The target is the bacterial competence protein TfoX.

Target sequence: MSKPLQNDLPGLGPKSLAMLAAAGIHDRAALQRLGAVAAYLQIKRAGQPPSLNLLWALEGALTGQHWQTVAREERTRLLLTLDAAQHPPSP

Starting antibody Fv, with heavy and light chains each numbered sequentially: VH: QVELVQSGAEVKKPGESLKISCKGSGYFFDYSLMGWVRQAPGKGLEWMGIIFADDSETRYSPSFQGQVTISADKSISTAYLQWSSLKASDTAMYYCARANMFGKNFAYAYWGQGTLVTVSS VL: DIALTQPASVSGSPGQSITISCTGTSSDIGAKILISWYQQHPGKAPKLMIYENSNRPSGVSNRFSGSKSGNTASLTISGLQAEDEADYYCSSASHTDDSTVFGGGTKLTVL

Backbone model:
Amino acid sequence: MSKPLQNDLPGLGPKSLAMLAAAGIHDRAALQRLGAVAAYLQIKRAGQPPSLNLLWALEGALTGQHWQTVAREERTRLLLTLDAAQHPPSP
Amino acid sequence: QVELVQSGAEVKKPGESLKISCKGSGYFFDYSLMGWVRQAPGKGLEWMGIIFADDSETRYSPSFQGQVTISADKSISTAYLQWSSLKASDTAMYYCARANMFGKNFAYAYWGQGTLVTVSS
Amino acid sequence: DIALTQPASVSGSPGQSITISCTGTSSDIGAKILISWYQQHPGKAPKLMIYENSNRPSGVSNRFSGSKSGNTASLTISGLQAEDEADYYCSSASHTDDSTVFGGGTKLTVL
Repeated sequence: MSKPLQNDLPGLGPKSLAMLAAAGIHDRAALQRLGAVAAYLQIKRAGQPPSLNLLWALEGALTGQHWQTVAREERTRLLLTLDAAQHPPSP
Repeated sequence: QVELVQSGAEVKKPGESLKISCKGSGYFFDYSLMGWVRQAPGKGLEWMGIIFADDSETRYSPSFQGQVTISADKSISTAYLQWSSLKASDTAMYYCARANMFGKNFAYAYWGQGTLVTVSS
Repeated sequence: DIALTQPASVSGSPGQSITISCTGTSSDIGAKILISWYQQHPGKAPKLMIYENSNRPSGVSNRFSGSKSGNTASLTISGLQAEDEADYYCSSASHTDDSTVFGGGTKLTVL
């Protein structure tokens, strides 16, 4: 039995850590390899539709920013990256 | 296929209110950023503002702050542009445009067909 | 407050190359600003032709090319054709403040 992820992933609460674990993302290295957008999509595909607050928190856990700072300063980049991962640019 | 379909042309008098719409389809609206662009007759394109569909947060051009209201209803994938009191100078074509990631920045690859608003007595 | 200045009009003959300029202040276009170009035919919505100064979206002819040098971005149309007659706008968007600005537009006439 591994320890909870909480110390490795600051700013992620128990519900968020459970969503990561359910999607097969069990440590910081796995999250860092995927990046926040891919991890968010992997969680969404695992059946639970997460709020966009999770996306901000995932990025913040990787960059050391508070999720509210991410939501204020990185929102457009993350949203449009997420959109592009689902809807490639038209011809 | 991504489409943006705008409401039909409007003929109004000064002082009247108006709300025009832009309905998106073929993509997940909640992740989108929708811009509004004005084009006065014979004039260039003017960016008015943008809305984040997920929580309806807005950014306005300084020229349009306080002059219009941008809103969205994500349950029907629709963005809106709204005036409380129209002026003759509001006569223009109004486009909605969806922001897309292009490289390290964004641009507008998808545009509505435009809504012509004519304000005259 | 970014302002992008374009010539009001340019013209060329079929088969020629023409260039449309887009100039800002040195702080506006110089090191950081990424320019897009839009084509607009009469009565139609704009179409994205160039992004990030020089890249073409899928489906845009390689006759259209973009560049940036110092304070000036340029759109070049080679092998000019009648259907190129349109208005052309440069634009800059910022994902840090989520704003966009358009240049004043350039009418291209094909003689």

Every structure and outcome here is a computational prediction, and none has been confirmed by experiment.

## Heavy F52A

Heavy F52 rests against target R75 and L79, so what happens when F52A removes its ring? Predicted binding stays about the same, and the start remains the baseline. Alanine only grazes those residues, and heavy D54 and E57 lose their salt bridges to R75. New packing elsewhere, including heavy E57 against R75, may compensate.

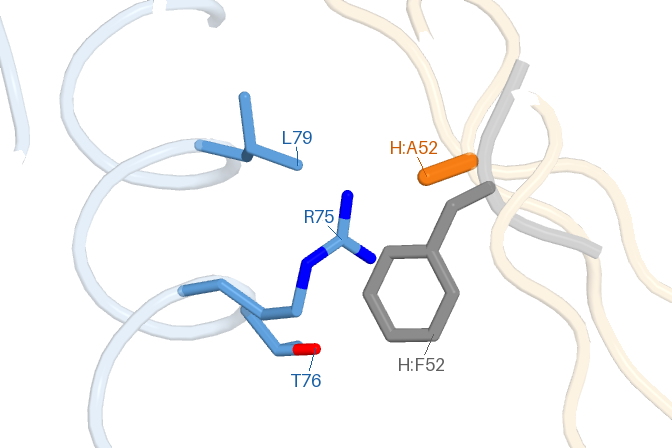
Heavy F52A beside target R75, T76 and L79, with the old side chain gray, the new one orange and target residues blue. Throughout, dashed lines are the polar contacts of just the one model drawn; a bond that most other predictions lack is treated as absent in the text.

## Heavy D54W and light S58D

Heavy D54 touches target L52 and pairs with R75, while light S58 brushes target S90 and P91. What do heavy D54W and light S58D do? They leave predicted binding essentially unchanged and are not kept. Tryptophan still meets L52, and heavy E57 again trades its R75 salt bridge for packing, suggesting that R75 does not need all three acidic partners.

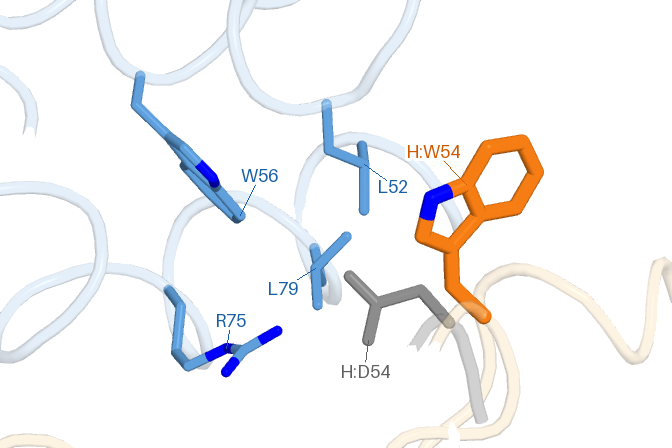
Heavy D54W among target L52, W56, R75 and L79.

## Heavy F52Q and D55Y

What if heavy F52Q replaces the ring lying on target R75 and L79, while heavy D55Y replaces an acid paired with R75? This mutant is predicted to impair binding. The model cannot place it reliably, but losing nonpolar packing and a charge pair together is a plausible cause.

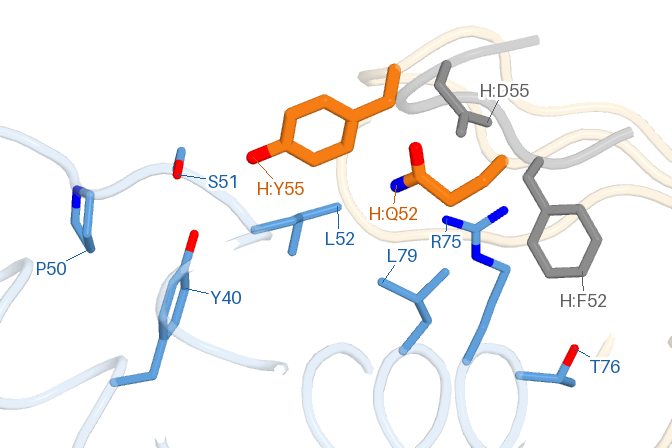
Heavy F52Q and D55Y near target L52, R75, T76 and L79.

## Heavy Y31I and N100K

Heavy Y31 hydrogen-bonds to target K44 and lies against L52, L82 and Q86, whereas heavy N100 hardly reaches target L80 and D83. How do Y31I and N100K fare? Together they are predicted to impair binding, and the bound arrangement is uncertain. Isoleucine lacks tyrosine's ring and hydroxyl, though the lysine could also contribute.

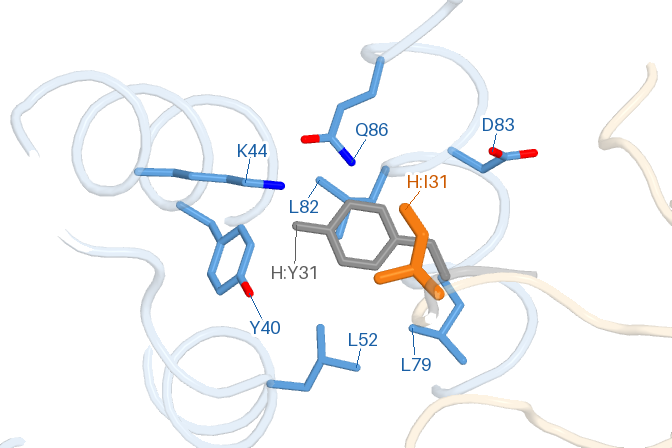
Heavy Y31I with target K44, L52, L82 and Q86.

## Heavy Y31H and F52D

What follows when heavy Y31H shrinks the ring beside target K44 and L82, and heavy F52D replaces the ring on target R75 and L79? The pair is predicted to impair binding severely. No dependable structure emerges, but histidine may reach too little of the surface, and a charge beside L79 could be costly to bury.

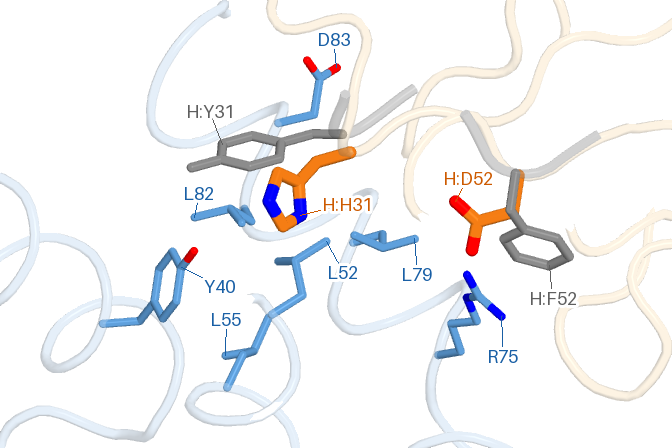
Heavy Y31H and F52D, overlaid on the earlier pose, near target L52, R75, L79 and L82.

## Heavy F28S and N100F

Heavy F28 skims target K44, Q86 and H87, and heavy N100 has little contact with target L80 and D83. What comes of removing one ring with F28S and adding another with N100F? The mutant is predicted to improve binding greatly and becomes the baseline.

Heavy F100 packs against target A84, S90 and P91, while heavy S28 just brushes target D83. Light S58 also gains a backbone hydrogen bond to target P91. The new ring may cover surface that asparagine left open, although neither change is tested alone.

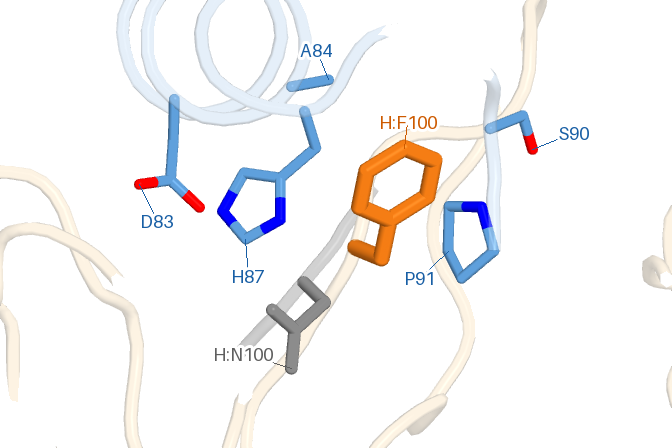
Heavy N100F beside target A84, H87, S90 and P91.

## Heavy F100V and light H95F

With heavy F100 on target A84, S90 and P91, and light H95 on target T76 and R77, what do heavy F100V and light H95F bring? Predicted binding holds level, so the baseline stays. Valine meets target P89, and phenylalanine keeps histidine's partners. Both sites seem to tolerate different shapes, unless opposing effects cancel.

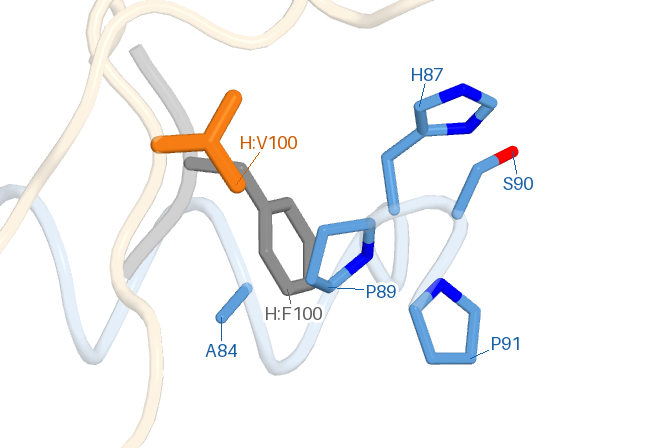
Heavy F100V near target A84, P89, S90 and P91.

## Heavy Y31P

Heavy Y31 now hydrogen-bonds to target K44 and touches L52, L82 and D83. What does Y31P do alone? It is predicted to impair binding sharply, leaving no trustworthy placement. Proline removes the ring and hydroxyl and restricts the backbone, so both lost contacts and an altered loop could be responsible.

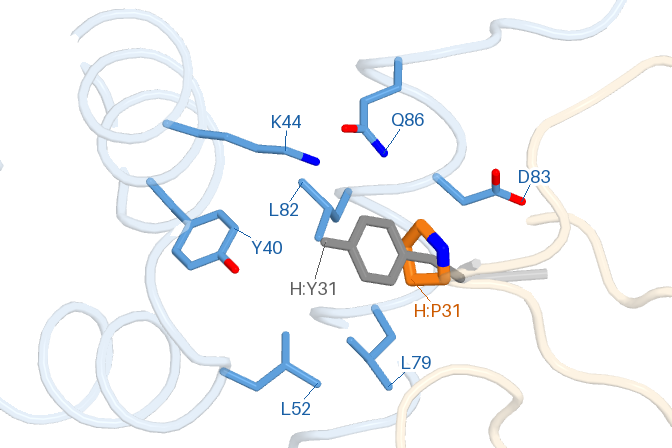
Heavy Y31P among target K44, L52, L82 and D83.

## Heavy D54V and light H95L

Heavy D54 forms a salt bridge with target R75, and light H95 leans on target T76 and R77. How does the interface take heavy D54V and light H95L? These changes are predicted to improve binding, and both carry forward.

Valine gives up the salt bridge and packs against target L52, while leucine retains target T76 and R77. Aliphatic side chains may fit here better than the tryptophan and phenylalanine tried earlier, but these paired changes cannot be credited separately.

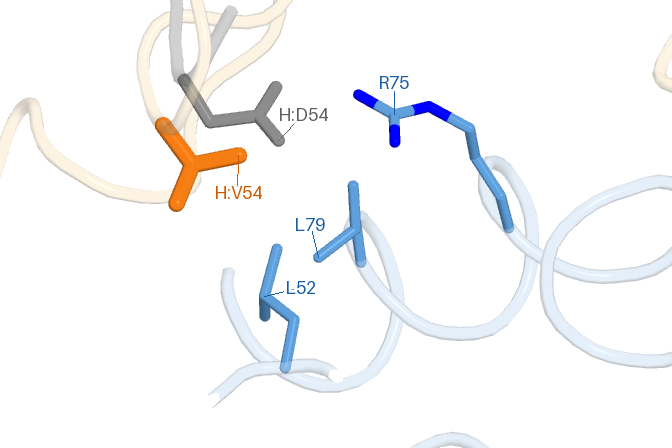
Heavy D54V with target L52, R75 and L79.

## Light D98A

Light D98 both touches and hydrogen-bonds to target T76. What happens when D98A trims it? Alanine is predicted to improve binding and joins the baseline.

It still touches T76, which now forms a backbone hydrogen bond with light L95. Farther away, heavy Y31 gains a hydrogen bond to target Y40. A small, neutral side chain may let the light loop settle without the cost of stripping water from a charge.

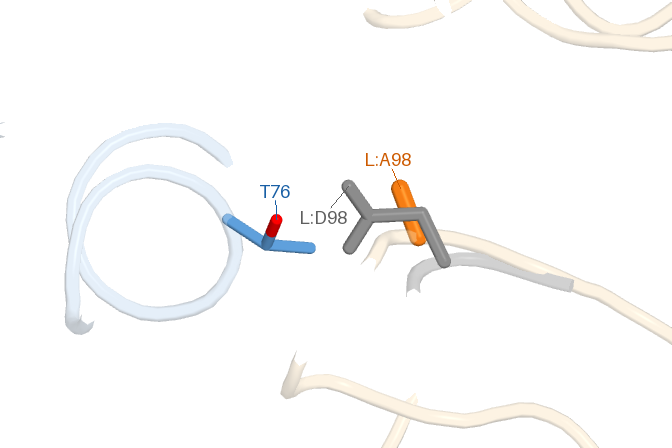
Light D98A beside target T76.

## Heavy Y31N and light L95T

Heavy Y31 now bonds to target Y40 and packs against Y40, K44 and L82, while light L95 covers target T76 and R77. What about the smaller, polar heavy Y31N and light L95T? The prediction is impaired binding. Asparagine keeps L82 and hydrogen-bonds to target Q86 but loses Y40 and K44, and threonine retains only the backbone bond to T76. Reduced packing probably outweighs the new bond.

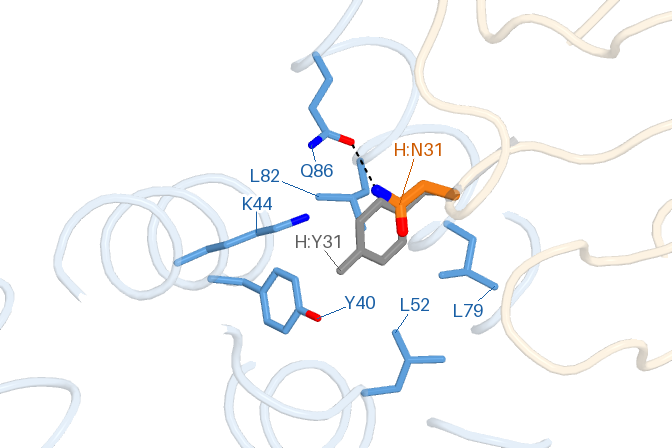
Heavy Y31N near target Y40, K44, L82 and Q86.

## Heavy F52L and D55N

Heavy F52 spans target R75, T76 and L79, and heavy D55 pairs with R75. What is the effect of F52L with D55N? They are predicted to impair binding badly, and the complex is poorly defined. Since an earlier baseline tolerated heavy F52A, the lost charge is a reasonable but unproven suspect.

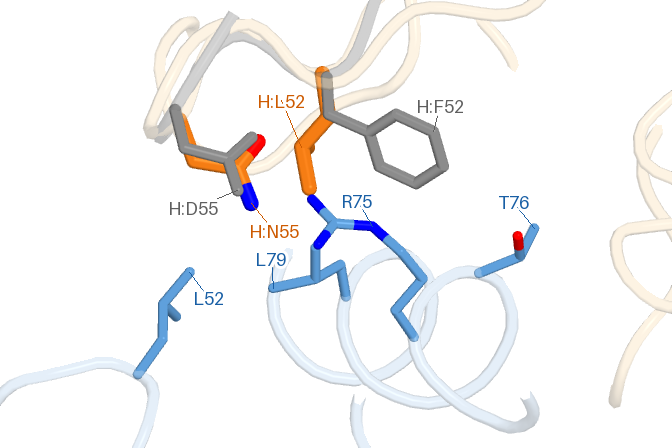
Heavy F52L and D55N, overlaid on the earlier pose, with target R75, T76 and L79.

## Heavy D55E and A99S

What if heavy D55E lengthens the acid paired with target R75, and heavy A99S adds a hydroxyl where alanine grazes target L80 and D83? The combination is predicted to impair binding. Glutamate keeps the salt bridge and reaches target L52, while serine stays marginal. Heavy Y31 loses its bond to target Y40, perhaps because the interface shifts.

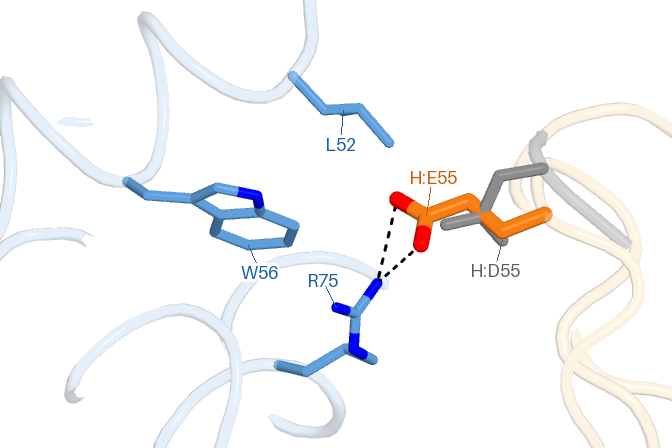
Heavy D55E beside target L52, W56 and R75.

## Heavy L33Y and light A98D

Heavy L33 sits against target L80, and light A98 against target T76. Where do heavy L33Y and light A98D lead? Binding is predicted to be greatly impaired. Tyrosine touches T76 and L80, and aspartate bonds to T76 again, but both hydrogen bonds gained with light D98A disappear. That reversal likely explains part of the loss, and tyrosine's bulk may add to it.

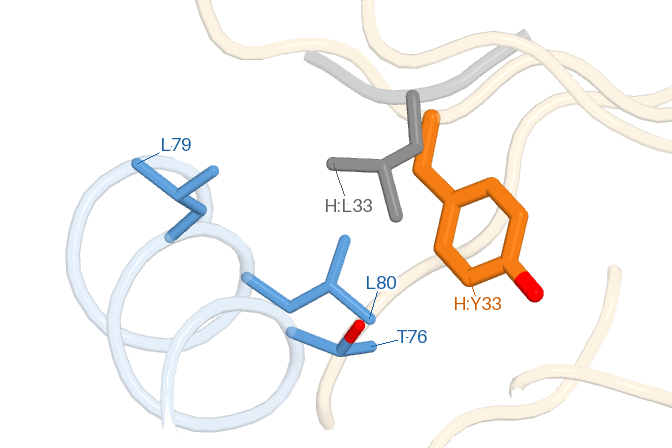
Heavy L33Y with target T76, L79 and L80.

## Heavy S28L and Y31R

Heavy S28 lies at the fringe of target D83, Q86 and H87, while heavy Y31 engages target Y40, K44 and L82. How do S28L and Y31R compare? They are predicted to impair binding strongly, with no reliable geometry to inspect. Placing arginine near the positive K44 may compound the loss of the ring.

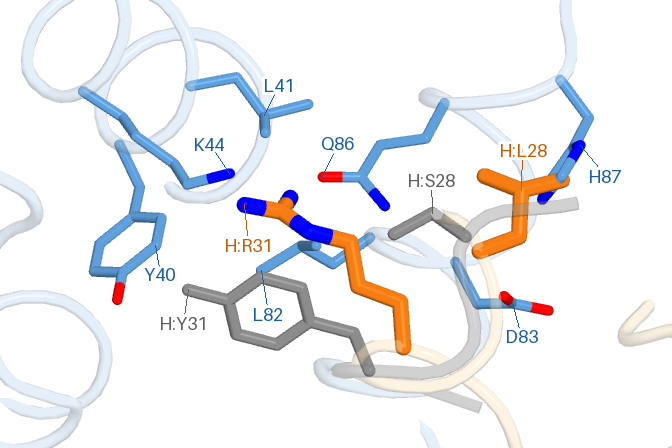
Heavy S28L and Y31R, overlaid on the earlier pose, near target Y40, K44, L82 and H87.

## Heavy S32N and D55E

Heavy S32 scarcely meets target D83, and heavy D55 holds target R75 by a salt bridge. What happens when S32N and D55E enlarge both? The model predicts severely impaired binding and settles on no clear arrangement. Crowding is possible, but there are no contacts to confirm it.

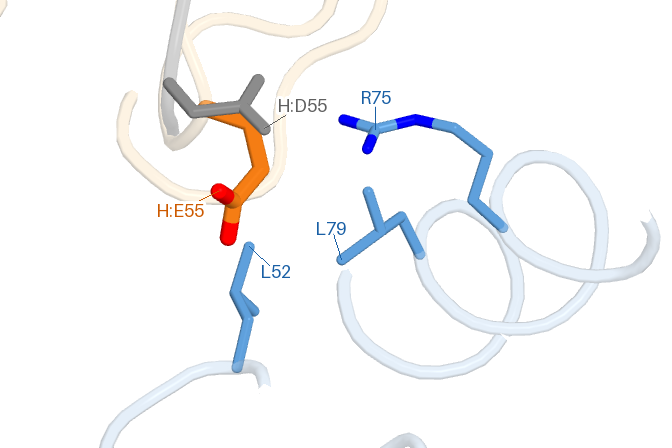
Heavy D55E, overlaid on the earlier pose, beside target L52, R75 and L79.

## Heavy R98L and light L95N

Heavy R98 pairs with target D83 and hydrogen-bonds to H87, while light L95 rests on target T76 and R77. What do heavy R98L and light L95N yield? This mutant is predicted to impair binding. Heavy L98 makes no consistent target contact, and light N95 only skims T76 and R77. Either the missing charge pair or the thinner packing could account for it.

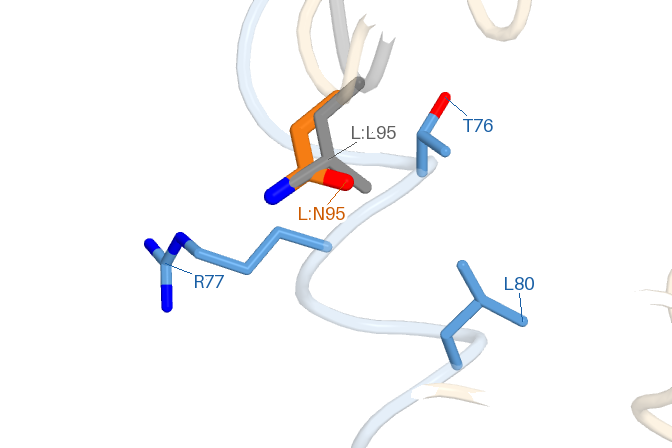
Light L95N near target T76, R77 and L80.

## Heavy D55E and light A98L

Heavy D55 pairs with target R75, and light A98 touches target T76. How does extending them through heavy D55E and light A98L play out? It is predicted to impair binding by a wide margin. Glutamate keeps the salt bridge, but leucine hardly contacts T76. Heavy Y31 loses its bond to target Y40, and heavy F52 and V54 come off target R75 and L52, respectively. The longer side chains may push the partners out of register.

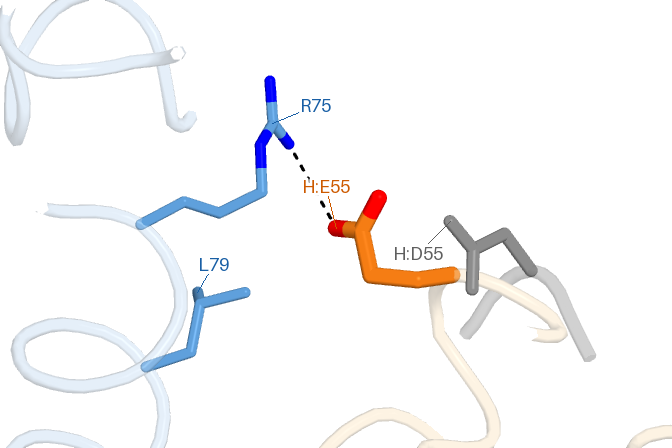
Heavy D55E with target R75 and L79, the old binder overlaid on the new pose.

## What the predictions favor

The best design overall is the light D98A mutant, which also carries heavy F28S, D54V and N100F and light H95L. Together, these changes are predicted to improve binding greatly over the start.

Final sequence: VH: QVELVQSGAEVKKPGESLKISCKGSGYSFDYSLMGWVRQAPGKGLEWMGIIFAVDSETRYSPSFQGQVTISADKSISTAYLQWSSLKASDTAMYYCARAFMFGKNFAYAYWGQGTLVTVSS VL: DIALTQPASVSGSPGQSITISCTGTSSDIGAKILISWYQQHPGKAPKLMIYENSNRPSGVSNRFSGSKSGNTASLTISGLQAEDEADYYCSSASLTDASTVFGGGTKLTVL

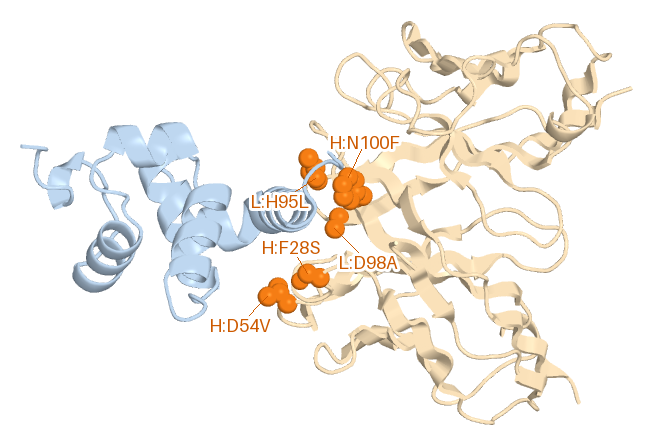
The final complex, with the target pale blue, the binder pale orange and side chains that differ from the start as orange spheres.

The predictions favor largely nonpolar cover along the target helix from R75 to A84. Heavy F52 and V54 meet target L79, heavy L33, M101 and F106 gather on target L80, and heavy F100 covers target A84. The rings at heavy 52 and 100 appear replaceable in some settings. Around target T76, the preference is for leucine at light 95 and a small, neutral alanine at light 98.

The favored polar anchors are tyrosine at heavy 31 beside target Y40, K44 and L82, a short aspartate at heavy 55 for target R75, and arginine at heavy 98 for target D83. Every mutant altering one of these is predicted to impair binding, though only heavy Y31P does so as a lone change. The predictions therefore argue against replacing that tyrosine, lengthening or neutralizing that aspartate, or removing that arginine. They also disfavor small polar residues at light 95 and acid or bulk at light 98.